Researcher: The target is an acylphosphatase from Candidatus Altiarchaeales archaeon HGW-Altiarchaeales-1: MYKIKIKGIVQGVGFRPFIYRECVKRNLNGYVKNTGEGVEVVIDDDIENFTEILKGEIPPLARIESYEIFDLNETDKFNGFKILESSEGKGISFVPADAL

The starting binder is a nanobody, numbered sequentially along its chain: QVQLVESGGGPVEAGGSLRLSCAASGRTFSIKEMAWFRQAPGKEREFLSVLYFGSDSTSIADSVKGRFTMSRDPAKITVYLQMNGLKPEDTAVYYCAANPIIIRATRPKASFYDDWGQGTQVTVSS

Folding the sequences together gives this model.
Amino acid sequence: MYKIKIKGIVQGVGFRPFIYRECVKRNLNGYVKNTGEGVEVVIDDDIENFTEILKGEIPPLARIESYEIFDLNETDKFNGFKILESSEGKGISFVPADAL
Amino acid sequence: QVQLVESGGGPVEAGGSLRLSCAASGRTFSIKEMAWFRQAPGKEREFLSVLYFGSDSTSIADSVKGRFTMSRDPAKITVYLQMNGLKPEDTAVYYCAANPIIIRATRPKASFYDDWGQGTQVTVSS
Repeated sequence: MYKIKIKGIVQGVGFRPFIYRECVKRNLNGYVKNTGEGVEVVIDDDIENFTEILKGEIPPLARIESYEIFDLNETDKFNGFKILESSEGKGISFVPADAL
Repeated sequence: QVQLVESGGGPVEAGGSLRLSCAASGRTFSIKEMAWFRQAPGKEREFLSVLYFGSDSTSIADSVKGRFTMSRDPAKITVYLQMNGLKPEDTAVYYCAANPIIIRATRPKASFYDDWGQGTQVTVSS
């Protein structure tokens, strides 16, 4: 399981819908949400496939300045990929999709 | 867009030292970080160290901490890997990699990097 924190011009530029579409297309499960400093993504596997999204064609008004990848060392799985509200997942350490 | 050339490899006896260099050319102003990896025969590329050009901060893998040190040339886009106390298990091809954005990871992977040098062989004899 991986958490990715993305910084730059990534809010209000279609970035979350873009991440959603690319993750669904690639069968990546987890979520994306806005945060105070950018965008947070959590995926349950295949970080290498996810990073290819960030190297590709992002929305024309978006700019990625940096990102951080945290290996959470967890094996729990999500059910599908979701766009969360910015307050959702706050204080979540991790909750399996089947527990929700 | 960038070209990376490693140098300074070669044979060395166990307990010896080597200093590897990686010189960047082409669109070098776009480089935000540079990293060292190595690949032993039949193994995947192993992360060793990264330097972030904005802060000049470095991170180093636990497996080589205390023996390997990464640094840069203050005047040009060139990074160094100082390798001390070399062991036969350090025998590998050593690769330089670069990114146009900063990627901070708890476990950096070779797949995070698209720009690579051709590598330099380090052979540590017992």

How does it sit?

Modeller: Every structure and binding effect here is predicted from modelled interfaces, and none is measured. The binder's CDR3 loop runs alongside a target strand, with Ile102, Arg104 and Thr106 making backbone hydrogen bonds to the target's Tyr67 and Ile69. The binder's Ile101 and Ile103 lie against Tyr67. Further along, its Lys109, Ser111, Phe112 and Asp114 meet a target helix carrying Ile47, Glu48, Thr51 and Lys55.

Researcher: We compare each mutant with the parent sequence, the best design so far. Does lysine 109 to glycine give a stronger binder, a weaker one, or no change?

Modeller: A far weaker one, by prediction. The binder's Lys109 rests against the target's Ile47 and Glu48, and with glycine no reliable pose emerges. Removing that long side chain and freeing the backbone probably unsettles the loop.

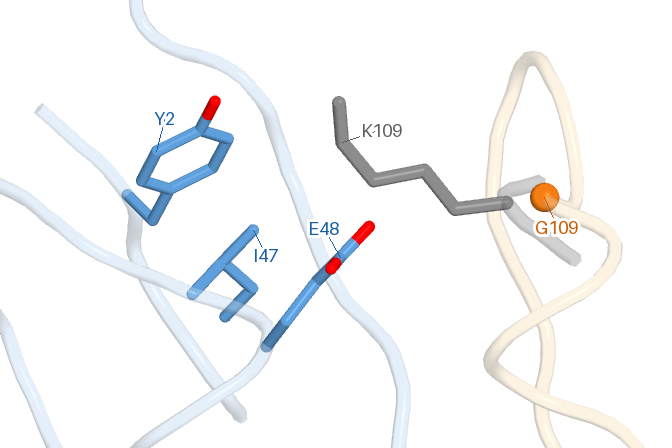
Lysine 109 to glycine near target Ile47 and Glu48, with the old side chain gray, the new one orange and target residues blue. Throughout, dashed lines are the polar contacts of just the one model drawn; the description keeps to bonds found in a majority of the models.

Researcher: Is binding worse after isoleucine 103 to valine, threonine 106 to serine and serine 111 to tyrosine?

Modeller: No, it is predicted to be better, and this becomes the parent sequence. Val103 still touches the target's Tyr67. Tyr111 stays against the target's Glu48 but gives up the hydrogen bond to it. Ser106 loses threonine's hold on target residues 69 to 71, and the binder's Lys109 and Phe112 both leave Ile47. These losses don't explain the gain.

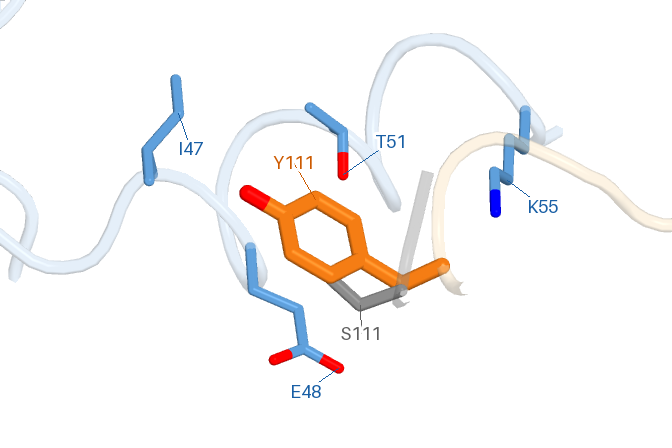
Serine 111 to tyrosine beside target Glu48, Thr51 and Lys55.

Researcher: How does a mutant with glutamate 33 to isoleucine, isoleucine 102 to valine and tyrosine 111 to serine compare?

Modeller: It outperforms the parent sequence in predicted affinity, and all three substitutions carry forward. Val102 adds backbone bonding to the target's Glu65, extending the strand pairing. Ser111 recovers its hydrogen bond to the target's Glu48, while the binder's Lys109 regains Ile47 and Phe112 gains Thr51. Position 33, in CDR1, has no lasting target contact either way. No one substitution can take the credit.

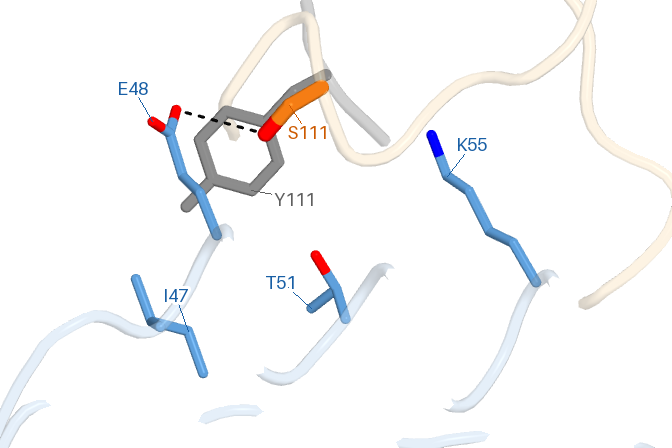
Tyrosine 111 to serine beside target Glu48, Thr51 and Lys55.

Researcher: Good or bad for binding: isoleucine 101 to glutamate, alanine 105 to leucine and serine 106 to glutamine?

Modeller: Very bad, the prediction says, with no dependable pose. The binder's Ile101 covers the target's Ile64, Ser66 and Tyr67, a largely nonpolar patch that probably disfavors a charge. Ala105 and Ser106 only graze the target's Ile69, but larger residues might crowd the strand.

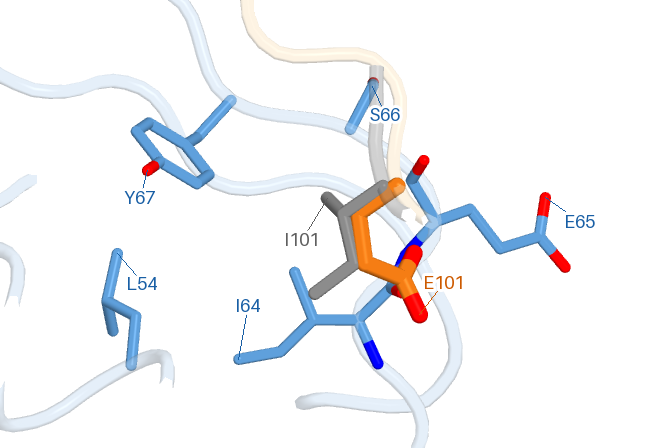
Isoleucine 101 to glutamate, laid onto the parent pose, near target Ile64, Ser66 and Tyr67.

Researcher: True or false: valine 102 to histidine, serine 106 to tyrosine and arginine 107 to lysine change binding very little.

Modeller: False; predicted binding deteriorates sharply. His102 keeps backbone bonding with the target's Tyr67 but not Glu65. Lys107 is still positive, yet loses arginine's salt bridge to the target's Asp71. Tyr106 finds Ala97 and Leu100 at the target's tail, apparently without making up for this.

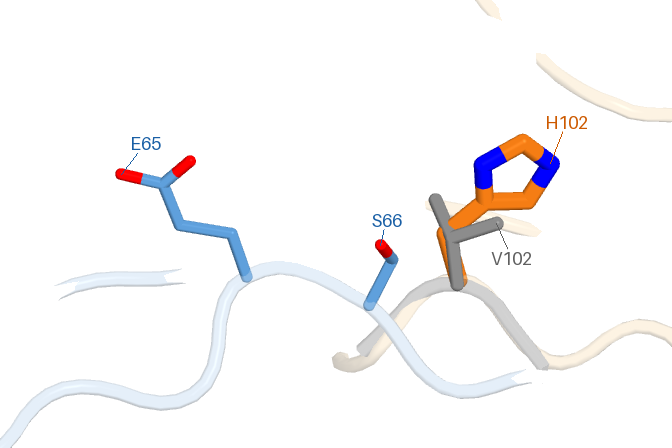
Valine 102 to histidine beside target Glu65 and Ser66.

Researcher: Stronger, weaker or unchanged with isoleucine 101 to leucine, valine 102 to threonine and lysine 109 to arginine?

Modeller: Weaker, as modelled. Leu101 loses the target's Ser66, and Thr102 loses backbone bonding with Glu65. Arg109 trades lysine's packing on the helix for a hydrogen bond to the target's Tyr2 and a salt bridge to Glu48, which the binder's Ser111 no longer lies against. Close fit may matter more here than added polar bonds.

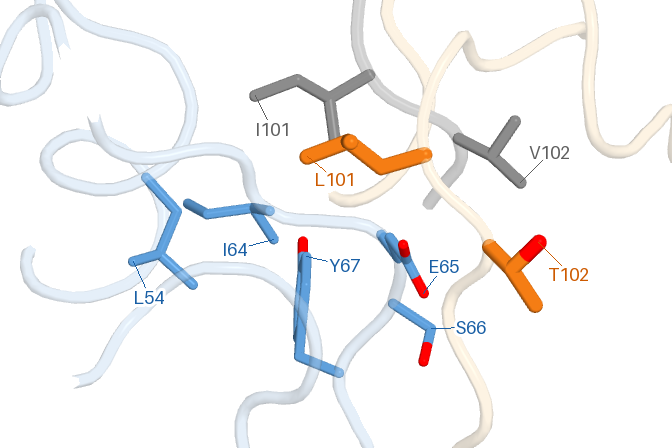
Isoleucine 101 to leucine and valine 102 to threonine along target Ile64, Glu65, Ser66 and Tyr67.

Researcher: Does it bind worse after proline 100 to valine, valine 103 to isoleucine and phenylalanine 112 to tyrosine?

Modeller: Yes, it is predicted to bind worse. Position 100 has no stable target contact either way, and Ile103 still meets the target's Tyr67. Tyr112 keeps the target's Thr51 and Ile69 but loses Ile47, as does the binder's Lys109. The hydroxyl may suit this greasy site poorly, or losing proline may loosen the loop.

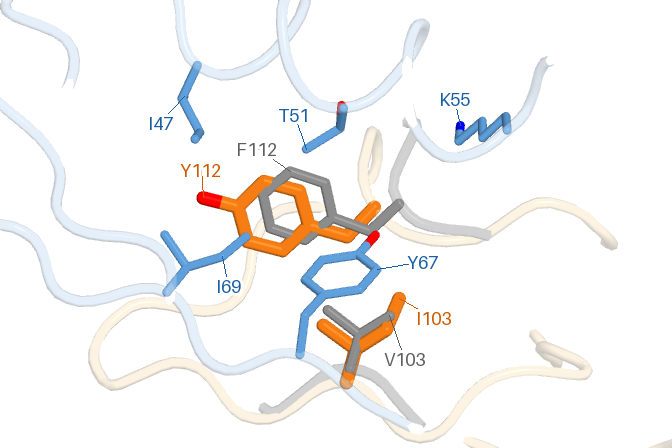
Phenylalanine 112 to tyrosine and valine 103 to isoleucine near target Ile47, Thr51, Tyr67 and Ile69.

Researcher: Where does a mutant with alanine 105 to valine, arginine 107 to tyrosine and serine 111 to glutamate stand?

Modeller: It falls far short of the parent sequence in predicted affinity and finds no convincing pose. Tyr107 cannot replace the salt bridge to the target's Asp71, and Glu111 would bring negative charge beside the target's Glu48. Either could contribute, as could Val105's extra bulk by the target's Ile69.

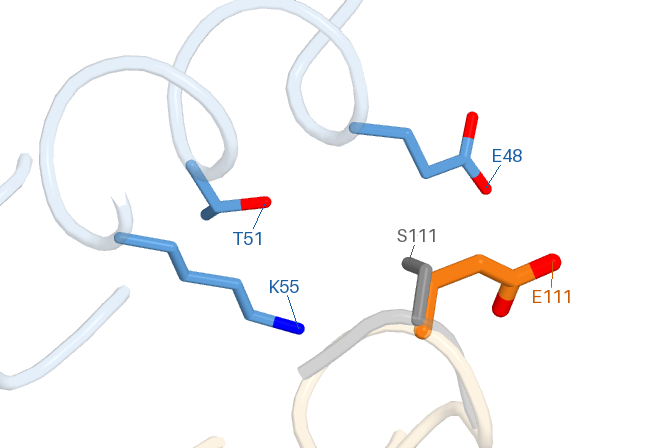
Serine 111 to glutamate near target Glu48, Thr51 and Lys55.

Researcher: Is asparagine 99 to aspartate good or bad for binding?

Modeller: Good, by prediction, and it joins the parent sequence. Asn99 has no persistent target contact, whereas the similarly sized Asp99 forms a salt bridge with the target's Lys55. The backbone hydrogen bond to Lys55 also passes from the binder's Ser111 to Phe112. With only one substitution, the new charge pair is the likely reason.

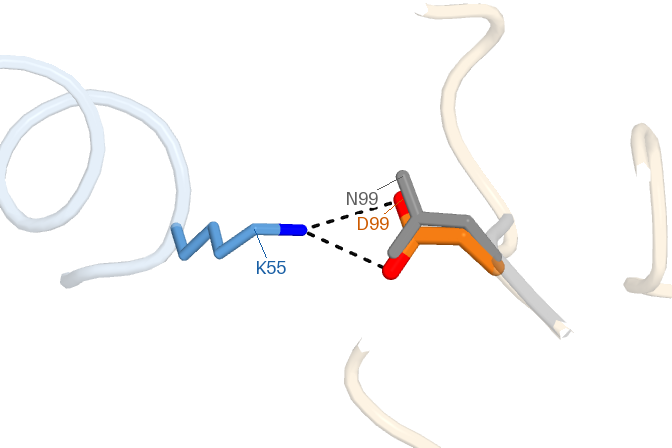
Asparagine 99 to aspartate beside target Lys55.

Researcher: True or false: arginine 104 to tyrosine, serine 106 to aspartate and phenylalanine 112 to tyrosine make little difference.

Modeller: False; computed binding deteriorates greatly. The backbone at 104 now pairs with the target's Ile69 and Asp71 instead of Tyr67 and Ile69, suggesting the loop has slid along the strand. Tyr112 leaves the target's Thr51 and Ile69 to bond with Asp71, and Asp106 holds nothing steadily. The binder's links from Val102 to Glu65 and from Arg107 to Asp71 also vanish.

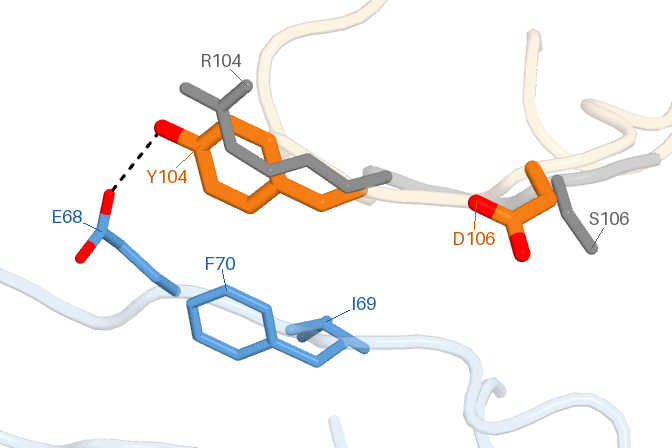
Arginine 104 to tyrosine and serine 106 to aspartate near target Glu68, Ile69 and Phe70, with the old binder laid onto the new pose.

Researcher: Stronger, weaker or no change with isoleucine 101 to lysine, lysine 109 to arginine and phenylalanine 112 to tyrosine?

Modeller: Much weaker in the prediction, with no trustworthy pose. Lys101 would put charge on the target's Ile64 and Tyr67, as glutamate would have, so this patch seems to prefer hydrocarbon. But Arg109 and Tyr112, facing the helix, have each appeared in poorer mutants too.

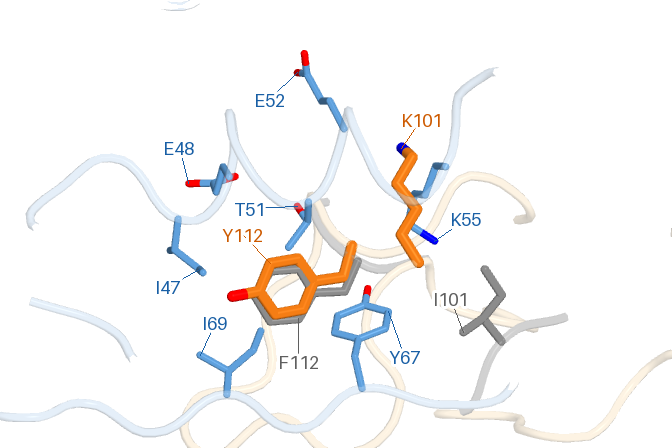
Isoleucine 101 to lysine and phenylalanine 112 to tyrosine, laid onto the parent pose, near target Thr51, Tyr67 and Ile69.

Researcher: Is binding worse after valine 103 to isoleucine alone?

Modeller: No, it is expected to be about the same, so valine stays. Both lie against the target's Tyr67, and either branched hydrophobe seems adequate. Added packing of the binder's Phe112 on Ile47 and Asp114 on Lys55 brings no clear benefit.

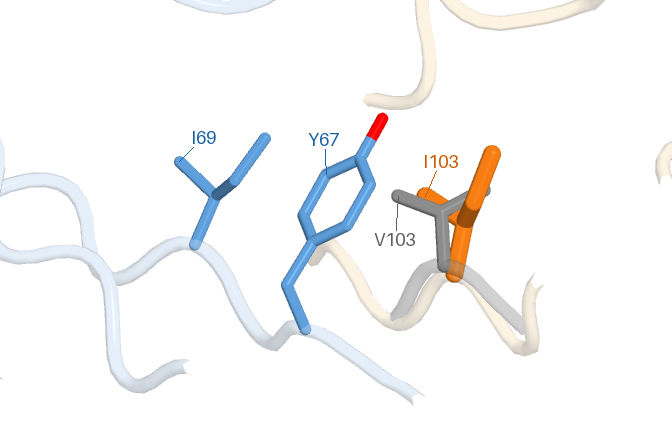
Valine 103 to isoleucine beside target Tyr67 and Ile69.

Researcher: How do valine 103 to asparagine, arginine 104 to lysine and tyrosine 113 to phenylalanine fare together?

Modeller: They fall far short in predicted affinity, though the contacts don't show why. Asn103 still touches the target's Tyr67, Lys104 keeps the strand pairing and Glu68 contact, and position 113 still just brushes Lys55. A polar amide may be a poor partner for Tyr67's ring.

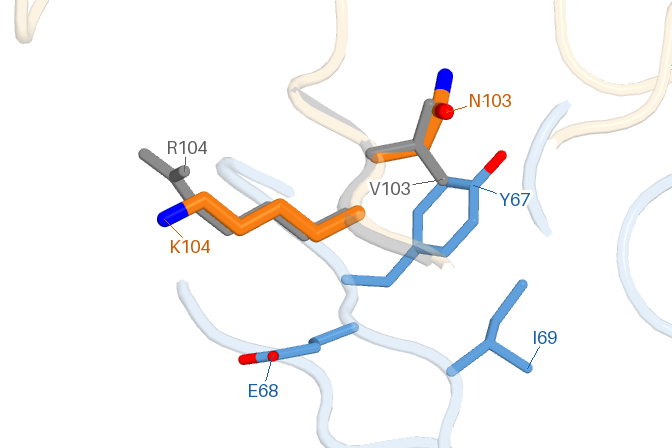
Arginine 104 to lysine and valine 103 to asparagine along target Tyr67, Glu68 and Ile69.

Researcher: Good or bad: aspartate 99 to leucine, valine 103 to asparagine and serine 106 to glycine?

Modeller: Very bad, as predicted, and the pose is uncertain. Leu99 cannot form the salt bridge to the target's Lys55, and Asn103 again replaces a hydrophobe beside Tyr67. Gly106 has little contact to lose but may make the loop too flexible.

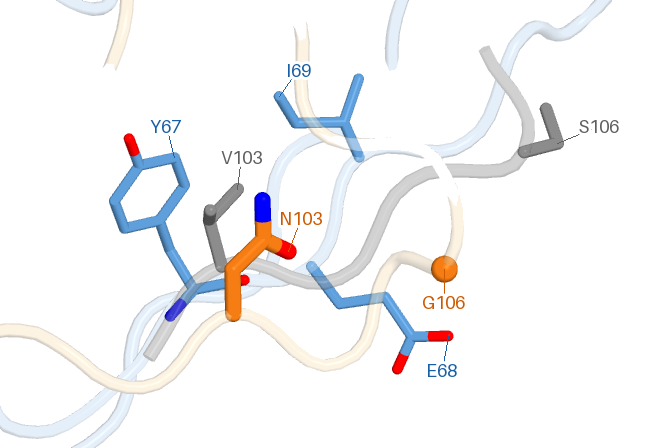
Valine 103 to asparagine and serine 106 to glycine, laid onto the parent pose, near target Tyr67, Glu68 and Ile69.

Researcher: True or false: serine 111 to aspartate changes binding very little.

Modeller: False; modelled binding deteriorates steeply. Ser111 hydrogen-bonds to the target's Glu48, whereas Asp111 sets a like charge against it. Repulsion probably outweighs the salt bridge that the binder's Lys109 gains with Glu48. That fits the Glu111 mutant, and the tolerance of neutral tyrosine.

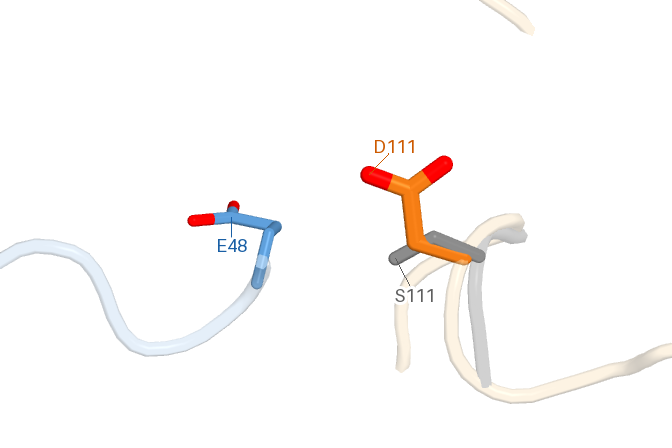
Serine 111 to aspartate beside target Glu48.

Researcher: Stronger, weaker or unchanged with valine 102 to histidine, valine 103 to leucine and arginine 104 to histidine?

Modeller: Far weaker by prediction, with no credible pose. The original residues line the target's strand from Glu65 to Ile69. Valine favors an extended backbone, so replacing both, along with the arginine beside the target's Glu68, may undermine the pairing.

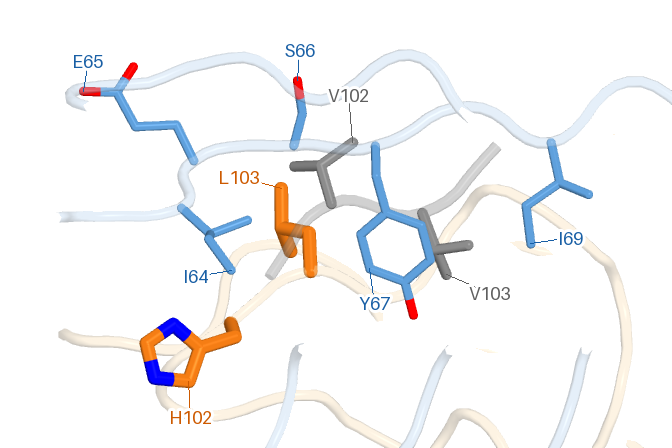
Valine 102 to histidine and valine 103 to leucine, laid onto the parent pose, along target Glu65, Ser66 and Tyr67.

Researcher: Which design is best overall?

Modeller: The one carrying Ile33, Asp99, Val102, Val103 and Ser106: QVQLVESGGGPVEAGGSLRLSCAASGRTFSIKIMAWFRQAPGKEREFLSVLYFGSDSTSIADSVKGRFTMSRDPAKITVYLQMNGLKPEDTAVYYCAADPIVVRASRPKASFYDDWGQGTQVTVSS

Its predicted binding is far better than the starting design's, and its interface is modelled with confidence.

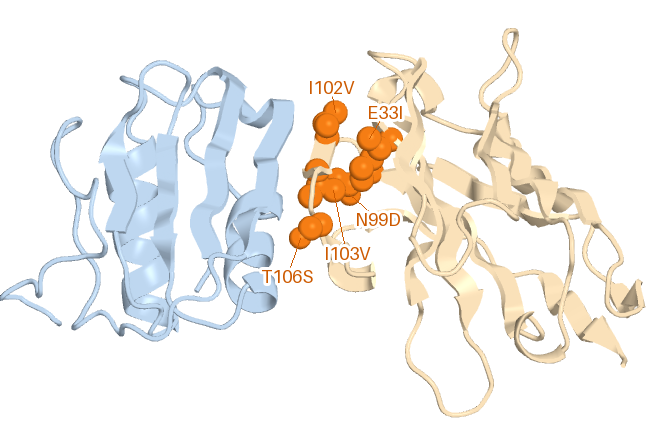
The final complex, with the target pale blue, the binder pale orange and side chains that differ from the start as orange spheres.

Researcher: What does this target want from a binder?

Modeller: The predictions favor a CDR3 that pairs with the target's strand through the backbones of Val102 and Arg104, with isoleucine at 101 and valine or isoleucine at 103 covering Tyr67. They favor Phe112 between the target's Thr51 and Ile69, Lys109 against Ile47 and Glu48, and a neutral residue such as serine at 111. Charges should complement the target's: Asp99 and Asp114 for Lys55, and Arg107 for Asp71.

The clearest things to avoid are glycine at 109 and negative charge at 111. Charge at 101, asparagine at 103, tyrosine at 112 and replacements for Arg104 also look unfavorable, though they appear only alongside other substitutions.